# Design review of a minibinder against holin

The target was a holin protein.

Target sequence: MEQQHLIDMAVTVVCAVMASSGFWTWFNNRNSHSEEKEKMAAAQSEMLVGLAHDRIVTKGMRYIDRGYITKEEYENMETYLFKPYKKLGGNGSAQKIMEEINKLPIKSR

Starting minibinder: SEDEEEADKLIDEVLYSLMEVFIEGNEEKMAKFFELFQDFPDEIDEVEDLKEFVKAFRKFVKALKKVLNEQ

Predicted structure:
Amino acid sequence: MEQQHLIDMAVTVVCAVMASSGFWTWFNNRNSHSEEKEKMAAAQSEMLVGLAHDRIVTKGMRYIDRGYITKEEYENMETYLFKPYKKLGGNGSAQKIMEEINKLPIKSR
Amino acid sequence: SEDEEEADKLIDEVLYSLMEVFIEGNEEKMAKFFELFQDFPDEIDEVEDLKEFVKAFRKFVKALKKVLNEQ
């Protein structure tokens, strides 16, 4: 993976978060609009679920193509991506990816 | 490279931190996250290569995690 591609991905994530940060500023300053807050919170949650879904699919397909996974890689996927994804109401398509990587041979580094 | 692998992991740690603070619903932590996100573009403005970017990104993620784990 080239340096420019990885920097672009990191900037993309930061930019998505900056959009969320604009939401959080608005959210903190708008005490009289509880219905608007609820709608924007739902939109924000939906965006986070989508980003997490894309990361799970992308990394999971990489491990499937490689043909194995390490214990650390699986634990990181489950802990940092899949569990919070589910708590936010993520659907079953990422779960299918997690089930497939769980069938892979587990190798040490 | 090791820097590329670390940057990839740090991306997921940002997503993790955002998801968890939103799940918790703590407005004070959300406001602190926003301050960190406003500052980060300035911190990377002078970065010239991936190694220096990863150092700045690691520091940023560490700050997010510290806020997440308060109280």
């Amino acid at each position: 993976m080239e340096q420019q591609h990885l920097i672009d991905m990191a900037v993309t994530v930061v930019c998505a978060v900056m959009a969320s940060s604009g939401f959080w500023t608005w959210f903190n300053n708008r005490n009289s609009h509880s219905e608007e807050k609820e709608k924007m919170a739902a939109a924000q949650s939906e965006m986070l679920v989508g980003l997490a879904h894309d990361r799970i699919v992308t990394k999971g397909m990489r491990y499937i193509d490689r043909g194995y996974i390490t214990k650390e890689e699986y634990e990181n996927m489950e802990t940092y991506l899949f569990k919070p994804y589910k708590k936010l109401g993520g659907n079953g398509s990422a779960q299918k990816i997690m089930e497939e990587i769980n069938k892979l041979p587990i190798k040490s580094r | 490279s090791e820097d590329e692998e670390e940057a990839d992991k740090l991306i997921d740690e940002v997503l993790y931190s955002l998801m968890e603070v939103f799940i918790e619903g703590n407005e004070e932590k959300m406001a602190k996250f926003f301050e960190l996100f406003q500052d980060f573009p300035d911190e990377i403005d002078e970065v010239e290569d991936l190694k220096e970017f990863v150092k700045a990104f690691r520091k940023f993620v560490k700050a997010l995690k510290k806020v997440l784990n308060e109280q």

Every structure and every effect on binding described here is a computed prediction, presumably a reasonable guess but never a measurement.

## The start of helix 1

Round 1 made the mutation E4R in the starting design, which served as the template, and predicted binding was weaker. Binder E4 had rested against target M1 and L6. The arginine kept L6 and formed a salt bridge with target E2, but it also brought a positive charge close to target R62, and a backbone hydrogen bond between binder D8 and target R55 disappeared. These costs may have outweighed the new salt bridge. The mutation was not kept.

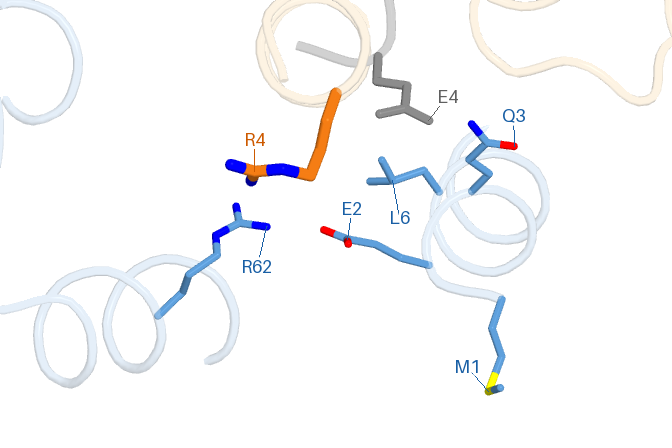
E4R with target M1, E2, Q3, L6 and R62, showing the old side chain in gray, the new one in orange and target residues in blue. Only one of the repeated predictions is pictured each time, with dashes for its possible hydrogen bonds; a bond that most other predictions lack is treated as absent in the text.

In round 2, E4D left predicted binding about the same. The shorter aspartate no longer reached target M1 but still touched L6. Read alongside E4R, this suggested that charge mattered more here than the contact with M1. The template kept E4.

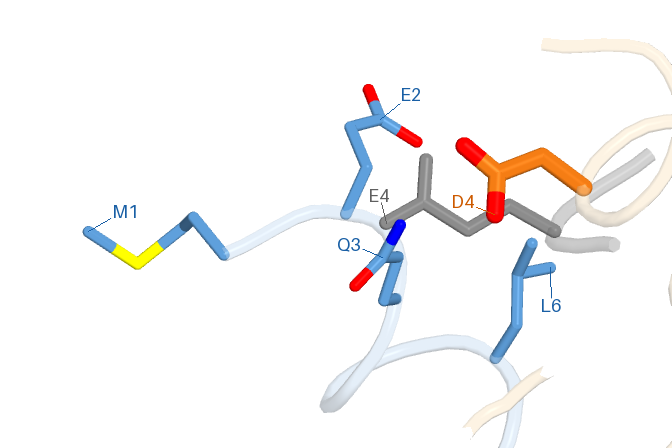
E4D beside target M1, E2, Q3 and L6.

## The middle and end of helix 1

Round 3 combined L18K, E20L and F22D, and the variant was predicted to bind far more weakly. In the template, binder L18 lay against target V17 and L48, binder E20 paired with target K87, and binder F22 covered target A41, Q44, S45 and L48. The variant could not be placed reliably on the target. Putting charges at two hydrophobic contact positions was a likely cause, since burying a charge strips away its water, but the mutations were not tested separately. All were dropped.

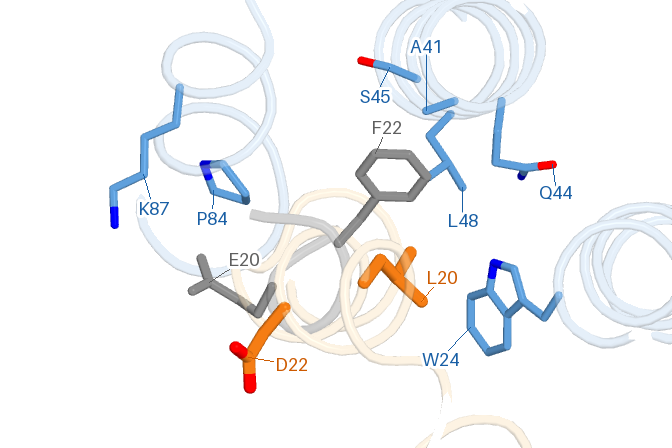
F22D and E20L, with the variant overlaid on the template's pose, near target W24, A41, Q44, S45, L48, P84 and K87.

L15R alone, in round 4, was predicted to weaken binding greatly and was discarded. The leucine had sat in the middle of helix 1 against target L51 and R55. No dependable complex emerged with arginine, which presumably disrupted the nonpolar packing and put a positive charge beside that of R55.

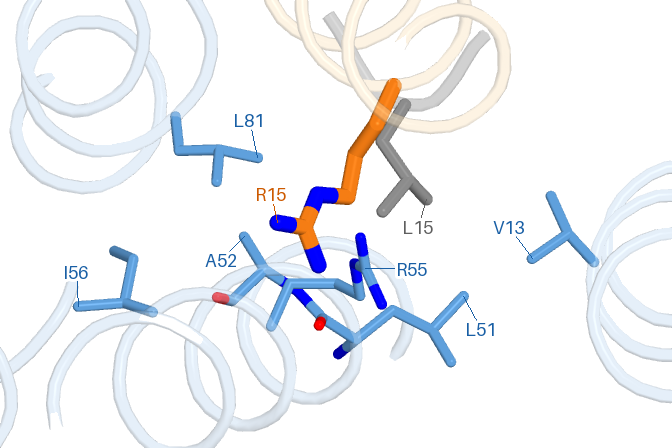
L15R, with the variant overlaid on the template's pose, among target V13, L51, A52, R55, I56 and L81.

Round 5 tried the opposite charge, L15E, and predicted binding was again far weaker. Glutamate could in principle have paired with target R55, yet this variant also lacked a trustworthy placement. Repulsion could not account for both results, so the site more probably needed a hydrophobic side chain against target L51. Binder L15 stayed.

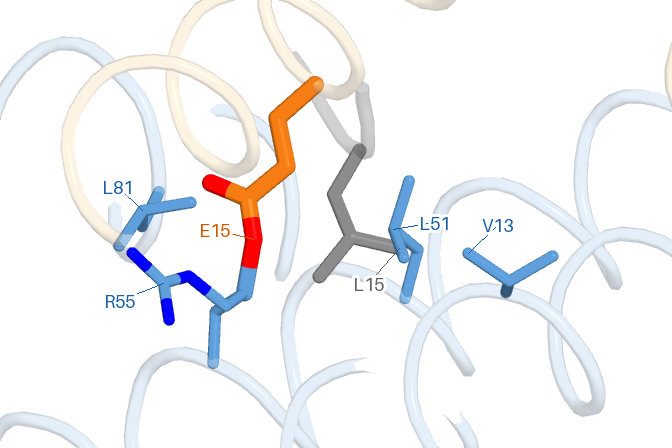
L15E with target V13, L51, R55 and L81.

Round 6 put L15K in helix 1, A31R in helix 2 and L50Q in helix 3, giving what was expected to be a much weaker binder. Binder A31 had made no consistent contact, while binder L50 had touched target Q3. The new arrangement was too uncertain to interpret. Another charge at position 15 fitted the pattern of the two preceding rounds, although the other mutations could have contributed. The template was unchanged.

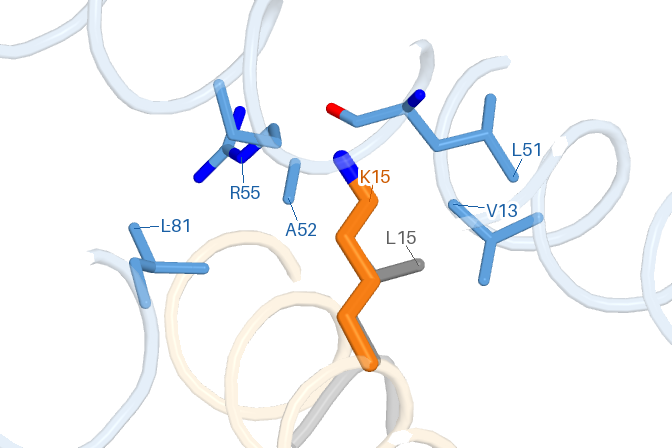
L15K, with the variant overlaid on the template's pose, near target V13, L51, A52, R55 and L81.

F22Y, in round 7, was predicted to be harmless but brought no clear gain. The tyrosine kept target Q44 and L48, gave up A41 and S45, and reached target F23. This end of helix 1 apparently accepted either aromatic ring, with room for an added hydroxyl. The template retained F22.

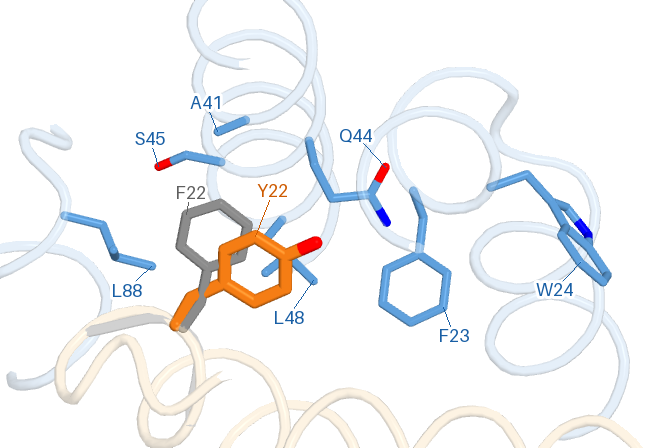
F22Y among target F23, W24, A41, Q44, S45, L48 and L88.

## Helix 2 and its neighbors

Round 8 joined Y16K in helix 1 to Q38L and F40L in helix 2, and the set was predicted to weaken binding. The lysine still met target Y80, as the tyrosine had. Neither leucine made a lasting contact, whereas binder Q38 had grazed target M18 and binder F40 had rested on target V14. The binder also shifted on the target, and its E4 and I11 parted from target L6 and A10, respectively. Removing two aromatic rings may have loosened the fit, though no single mutation could be blamed. None was kept.

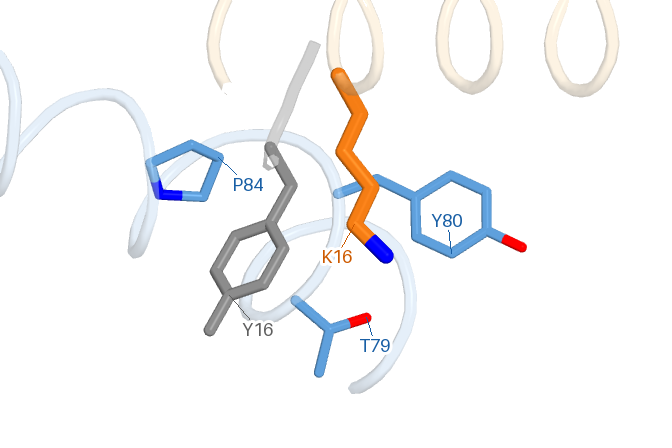
Y16K beside target T79, Y80 and P84.

With M19V, E27D and M30I in round 9, predicted binding was far weaker. Binder M19, in helix 1, had reached target A52, P84 and L88, and the valine exchanged A52 for L48. In helix 2, position 27 moved from glancing contact with target F27 and N28 to target R30, and position 30 moved from target W24 to F23. Valine and isoleucine branch close to the backbone and may have been poor substitutes for long, flexible methionines. The altered contacts did not clearly explain so large a loss, and the set was discarded.

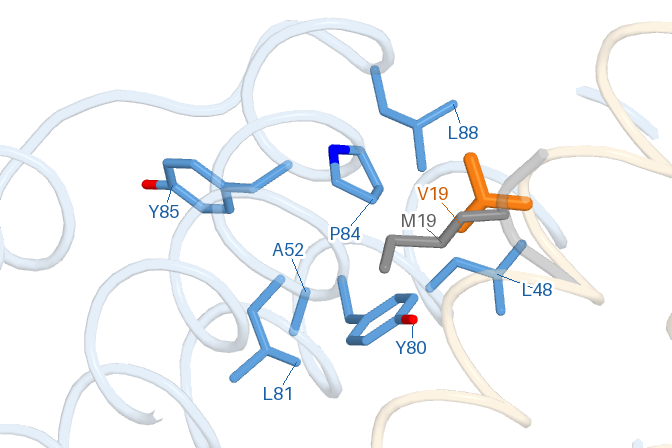
M19V among target L48, A52, Y80, L81, P84, Y85 and L88.

Round 10 introduced A31M, which was predicted to be harmful. The alanine in helix 2 had no regular partner, and the methionine only brushed target T25. Farther away, binder D8 lost its backbone hydrogen bond with target R55, and binder E4 came near the similarly charged target E2. The local contacts offered no explanation for the result. The template kept A31.

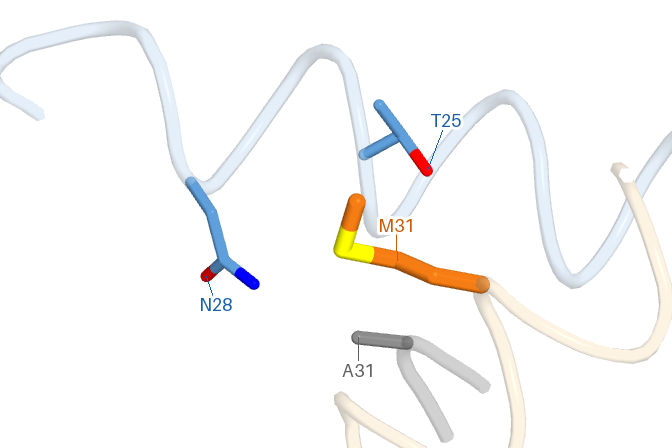
A31M near target T25 and N28.

In round 11, L18M, E27Y and F57Q, one in each helix, together left predicted binding essentially unchanged. The new methionine held target L48 but lost V17, and the glutamine lost the contact that binder F57 had made with target A10. The tyrosine, replacing a glutamate that only skimmed the target, lay against target K37 and hydrogen-bonded to the backbone of K37 and E38. The salt bridge from binder E20 to target K87 also vanished. Gains and losses may have canceled, and the mutations were not carried forward.

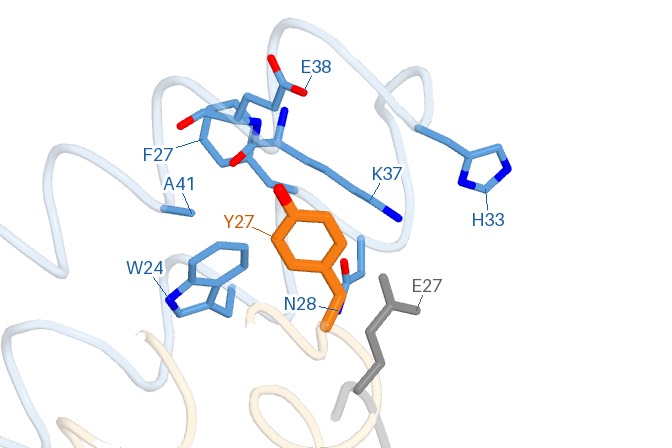
E27Y with target W24, F27, N28, H33, K37, E38 and A41.

The round 12 variant, carrying K9R, E20L and F37W, was expected to be a weaker binder. In helix 1, arginine lost the faint contact of binder K9 with target E72, and leucine removed the salt bridge to target K87. In helix 2, F37 had lain against target V17 and M18, but tryptophan only grazed M18. The larger ring may have fitted poorly, and the salt bridge may have mattered too, although round 11 had lost it without a net cost. The template stayed as it was.

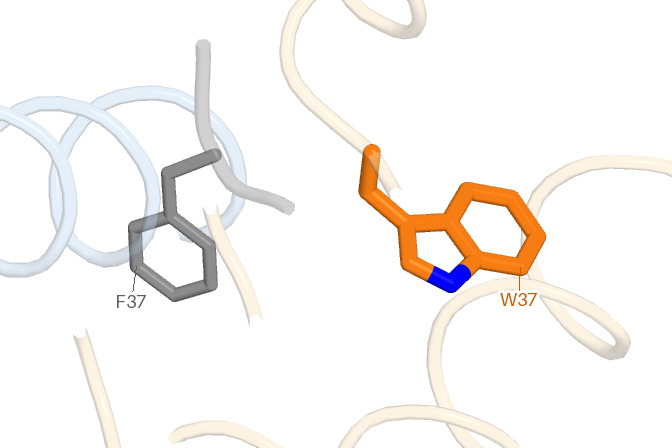
F37W, with the old binder overlaid on the new pose and no target residue near enough to be drawn.

## Packing along helices 1 and 3

Round 13 brought together L15P, M30L and L50M, and predicted binding fell sharply. The original side chains had met target L51 and R55 from position 15, W24 from position 30 and Q3 from position 50. No credible binding geometry was found for the variant. Proline lacks the backbone amide hydrogen that a helix relies on, which made L15P the likeliest cause, though it was not isolated. All three were dropped.

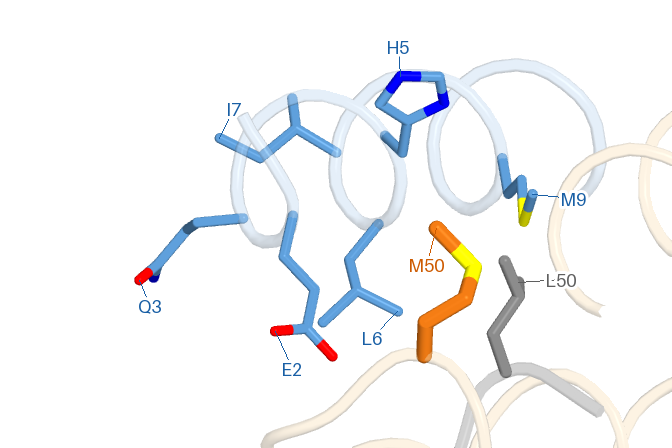
L50M near target E2, Q3, H5, L6, I7 and M9.

Y16R, the only mutation in round 14, was predicted to be very harmful. Arginine remained against target Y80, but the backbone hydrogen bond between binder D8 and target R55 was lost, as was the salt bridge between binder E20 and target K87. As with lysine in round 8, merely touching Y80 seemed insufficient. An aromatic ring may have seated helix 1 better than a flexible cation along a surface already bearing positive charges. Binder Y16 was retained.

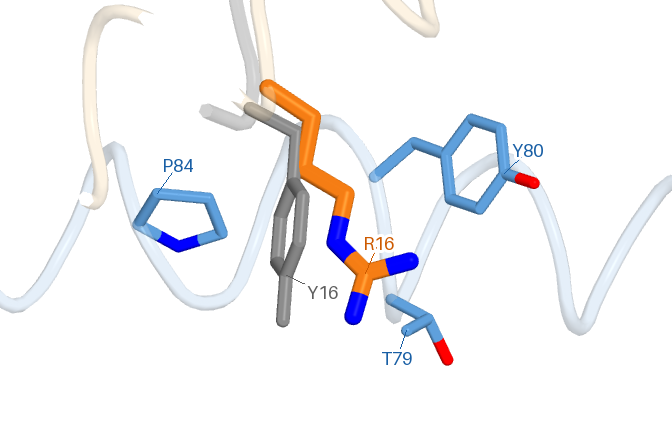
Y16R with target T79, Y80 and P84.

Round 15 tested F53W in helix 3, and the variant was predicted to bind more weakly. Tryptophan preserved the phenylalanine's contacts with target I7 and A10 and added V11. Helix 1 gained some packing as well, while its D8 lost the backbone hydrogen bond with target R55. The bulkier ring might have nudged the helices out of their preferred fit, but the contacts alone did not account for the outcome. The template kept F53.

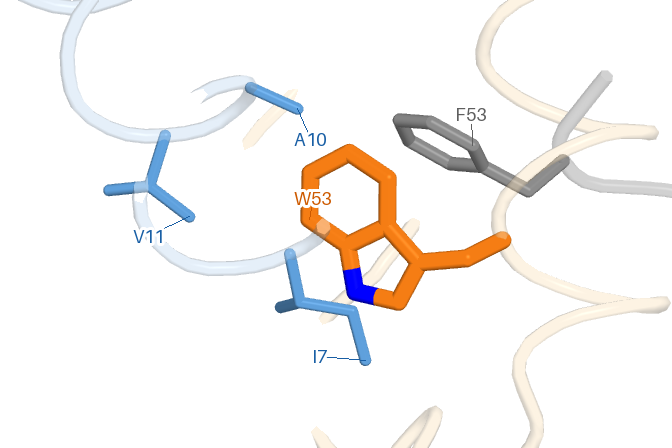
F53W beside target I7, A10 and V11.

## Helix 1 around positions 8 and 9

In round 16, D8S was predicted to weaken binding. Binder D8 had formed salt bridges with target R55, K59 and R62, whereas serine offered only a hydrogen bond to R55. A small neutral side chain presumably could not replace a carboxylate facing this basic cluster, even with new contacts appearing elsewhere. The mutation was set aside.

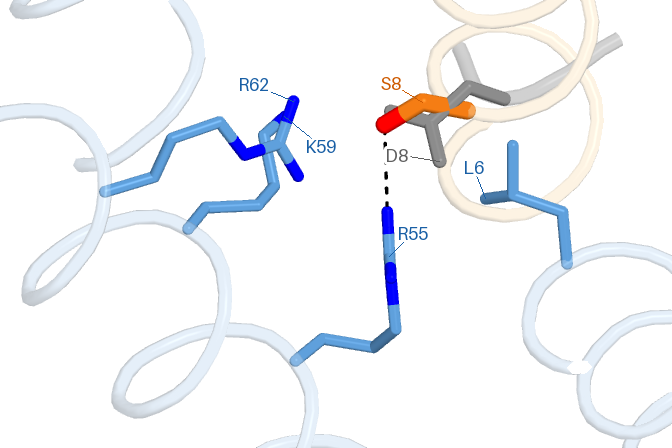
D8S with target L6, R55, K59 and R62.

In round 17, K9L was predicted to strengthen binding. The lysine had made only marginal contact with target E72, while the leucine settled against target N76 and Y80. It probably helped by turning a position that contributed little into nonpolar packing against the tyrosine ring. Removing a positive charge next to binder D8 may also have suited the target's basic cluster. The K9L variant became the template.

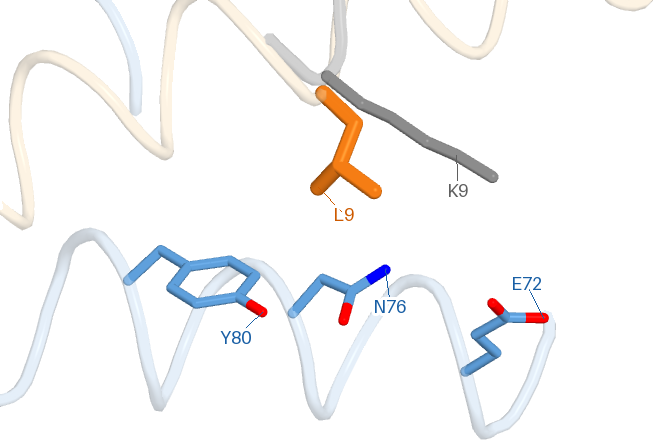
K9L beside target E72, N76 and Y80.

## Helices 2 and 3 against the target's N-terminal helix

Round 18 added F37A, D42E and L50F to that template, and the result was predicted to bind more tightly. In helix 2, binder F37 had touched target V14, V17 and M18, and alanine still met V17 and M18. Position 42 had no stable target contact before or after. In helix 3, L50 had reached only target Q3, whereas phenylalanine extended across Q3, L6 and I7. Nearby, binder E4 gained a hydrogen bond to target Q3, and binder I11 met target L6. Fuller packing at the target's N-terminus was a plausible reason, but the gain belonged to the three mutations as a set, and all were carried forward.

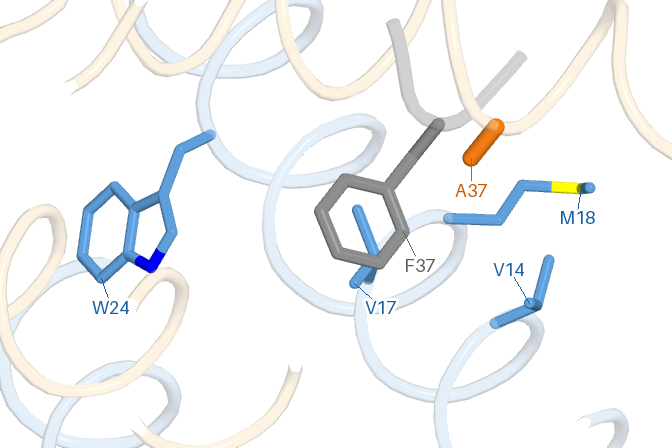
F37A with target V14, V17, M18 and W24.

## The whole interface

The best design was the round 18 variant, which carried K9L, F37A, D42E and L50F. It was expected to be a far stronger binder than the starting design, and its interface was predicted with confidence.

Final sequence: SEDEEEADLLIDEVLYSLMEVFIEGNEEKMAKFFELAQDFPEEIDEVEDFKEFVKAFRKFVKALKKVLNEQ

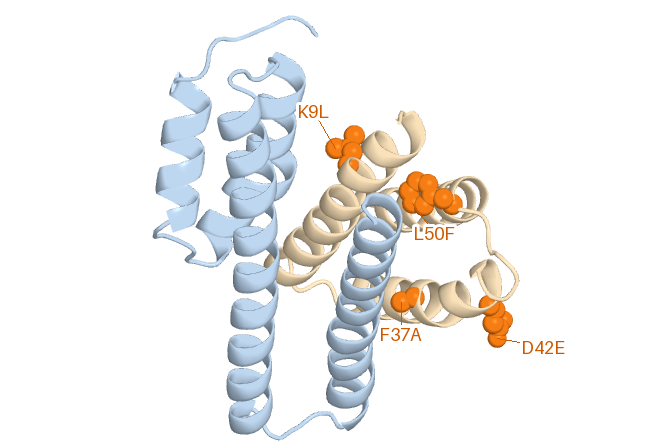
The whole final complex, with the target in pale blue, the binder in pale orange and the side chains changed by K9L, F37A, D42E and L50F as orange spheres.

The predictions favored a hydrophobic stripe along binder helix 1, made of I11, L15, L18, M19, F22 and I23. Binder L15, against target V13 and L51, was the clearest requirement, since either charge alone made predicted binding far weaker. Position 22 accepted phenylalanine or tyrosine. The case for a nonpolar residue at 18 and methionine at 19 rested on combined mutations, and that for I11 and I23 on contacts alone.

Beside this stripe, the predictions favored acidic side chains facing target R55, K59 and R62. Binder D8 was supported by a direct test, the untested D12 also formed salt bridges there, and position 4 did better with either acid than with arginine. Around target Y80, the preferred binder residues were leucine at 9 and tyrosine at 16.

Along the target's N-terminal helix, the favored design presented nonpolar side chains from helices 2 and 3, including M30, F34, F40, F50 and F53, with alanine sufficient at 37 in that combination. Extra bulk was no general remedy, as A31M and F53W each weakened predicted binding. Above all, the predictions argued against a charge, and probably a proline, at binder position 15, a positive side chain at 4 or 16, and the loss of the acid at 8.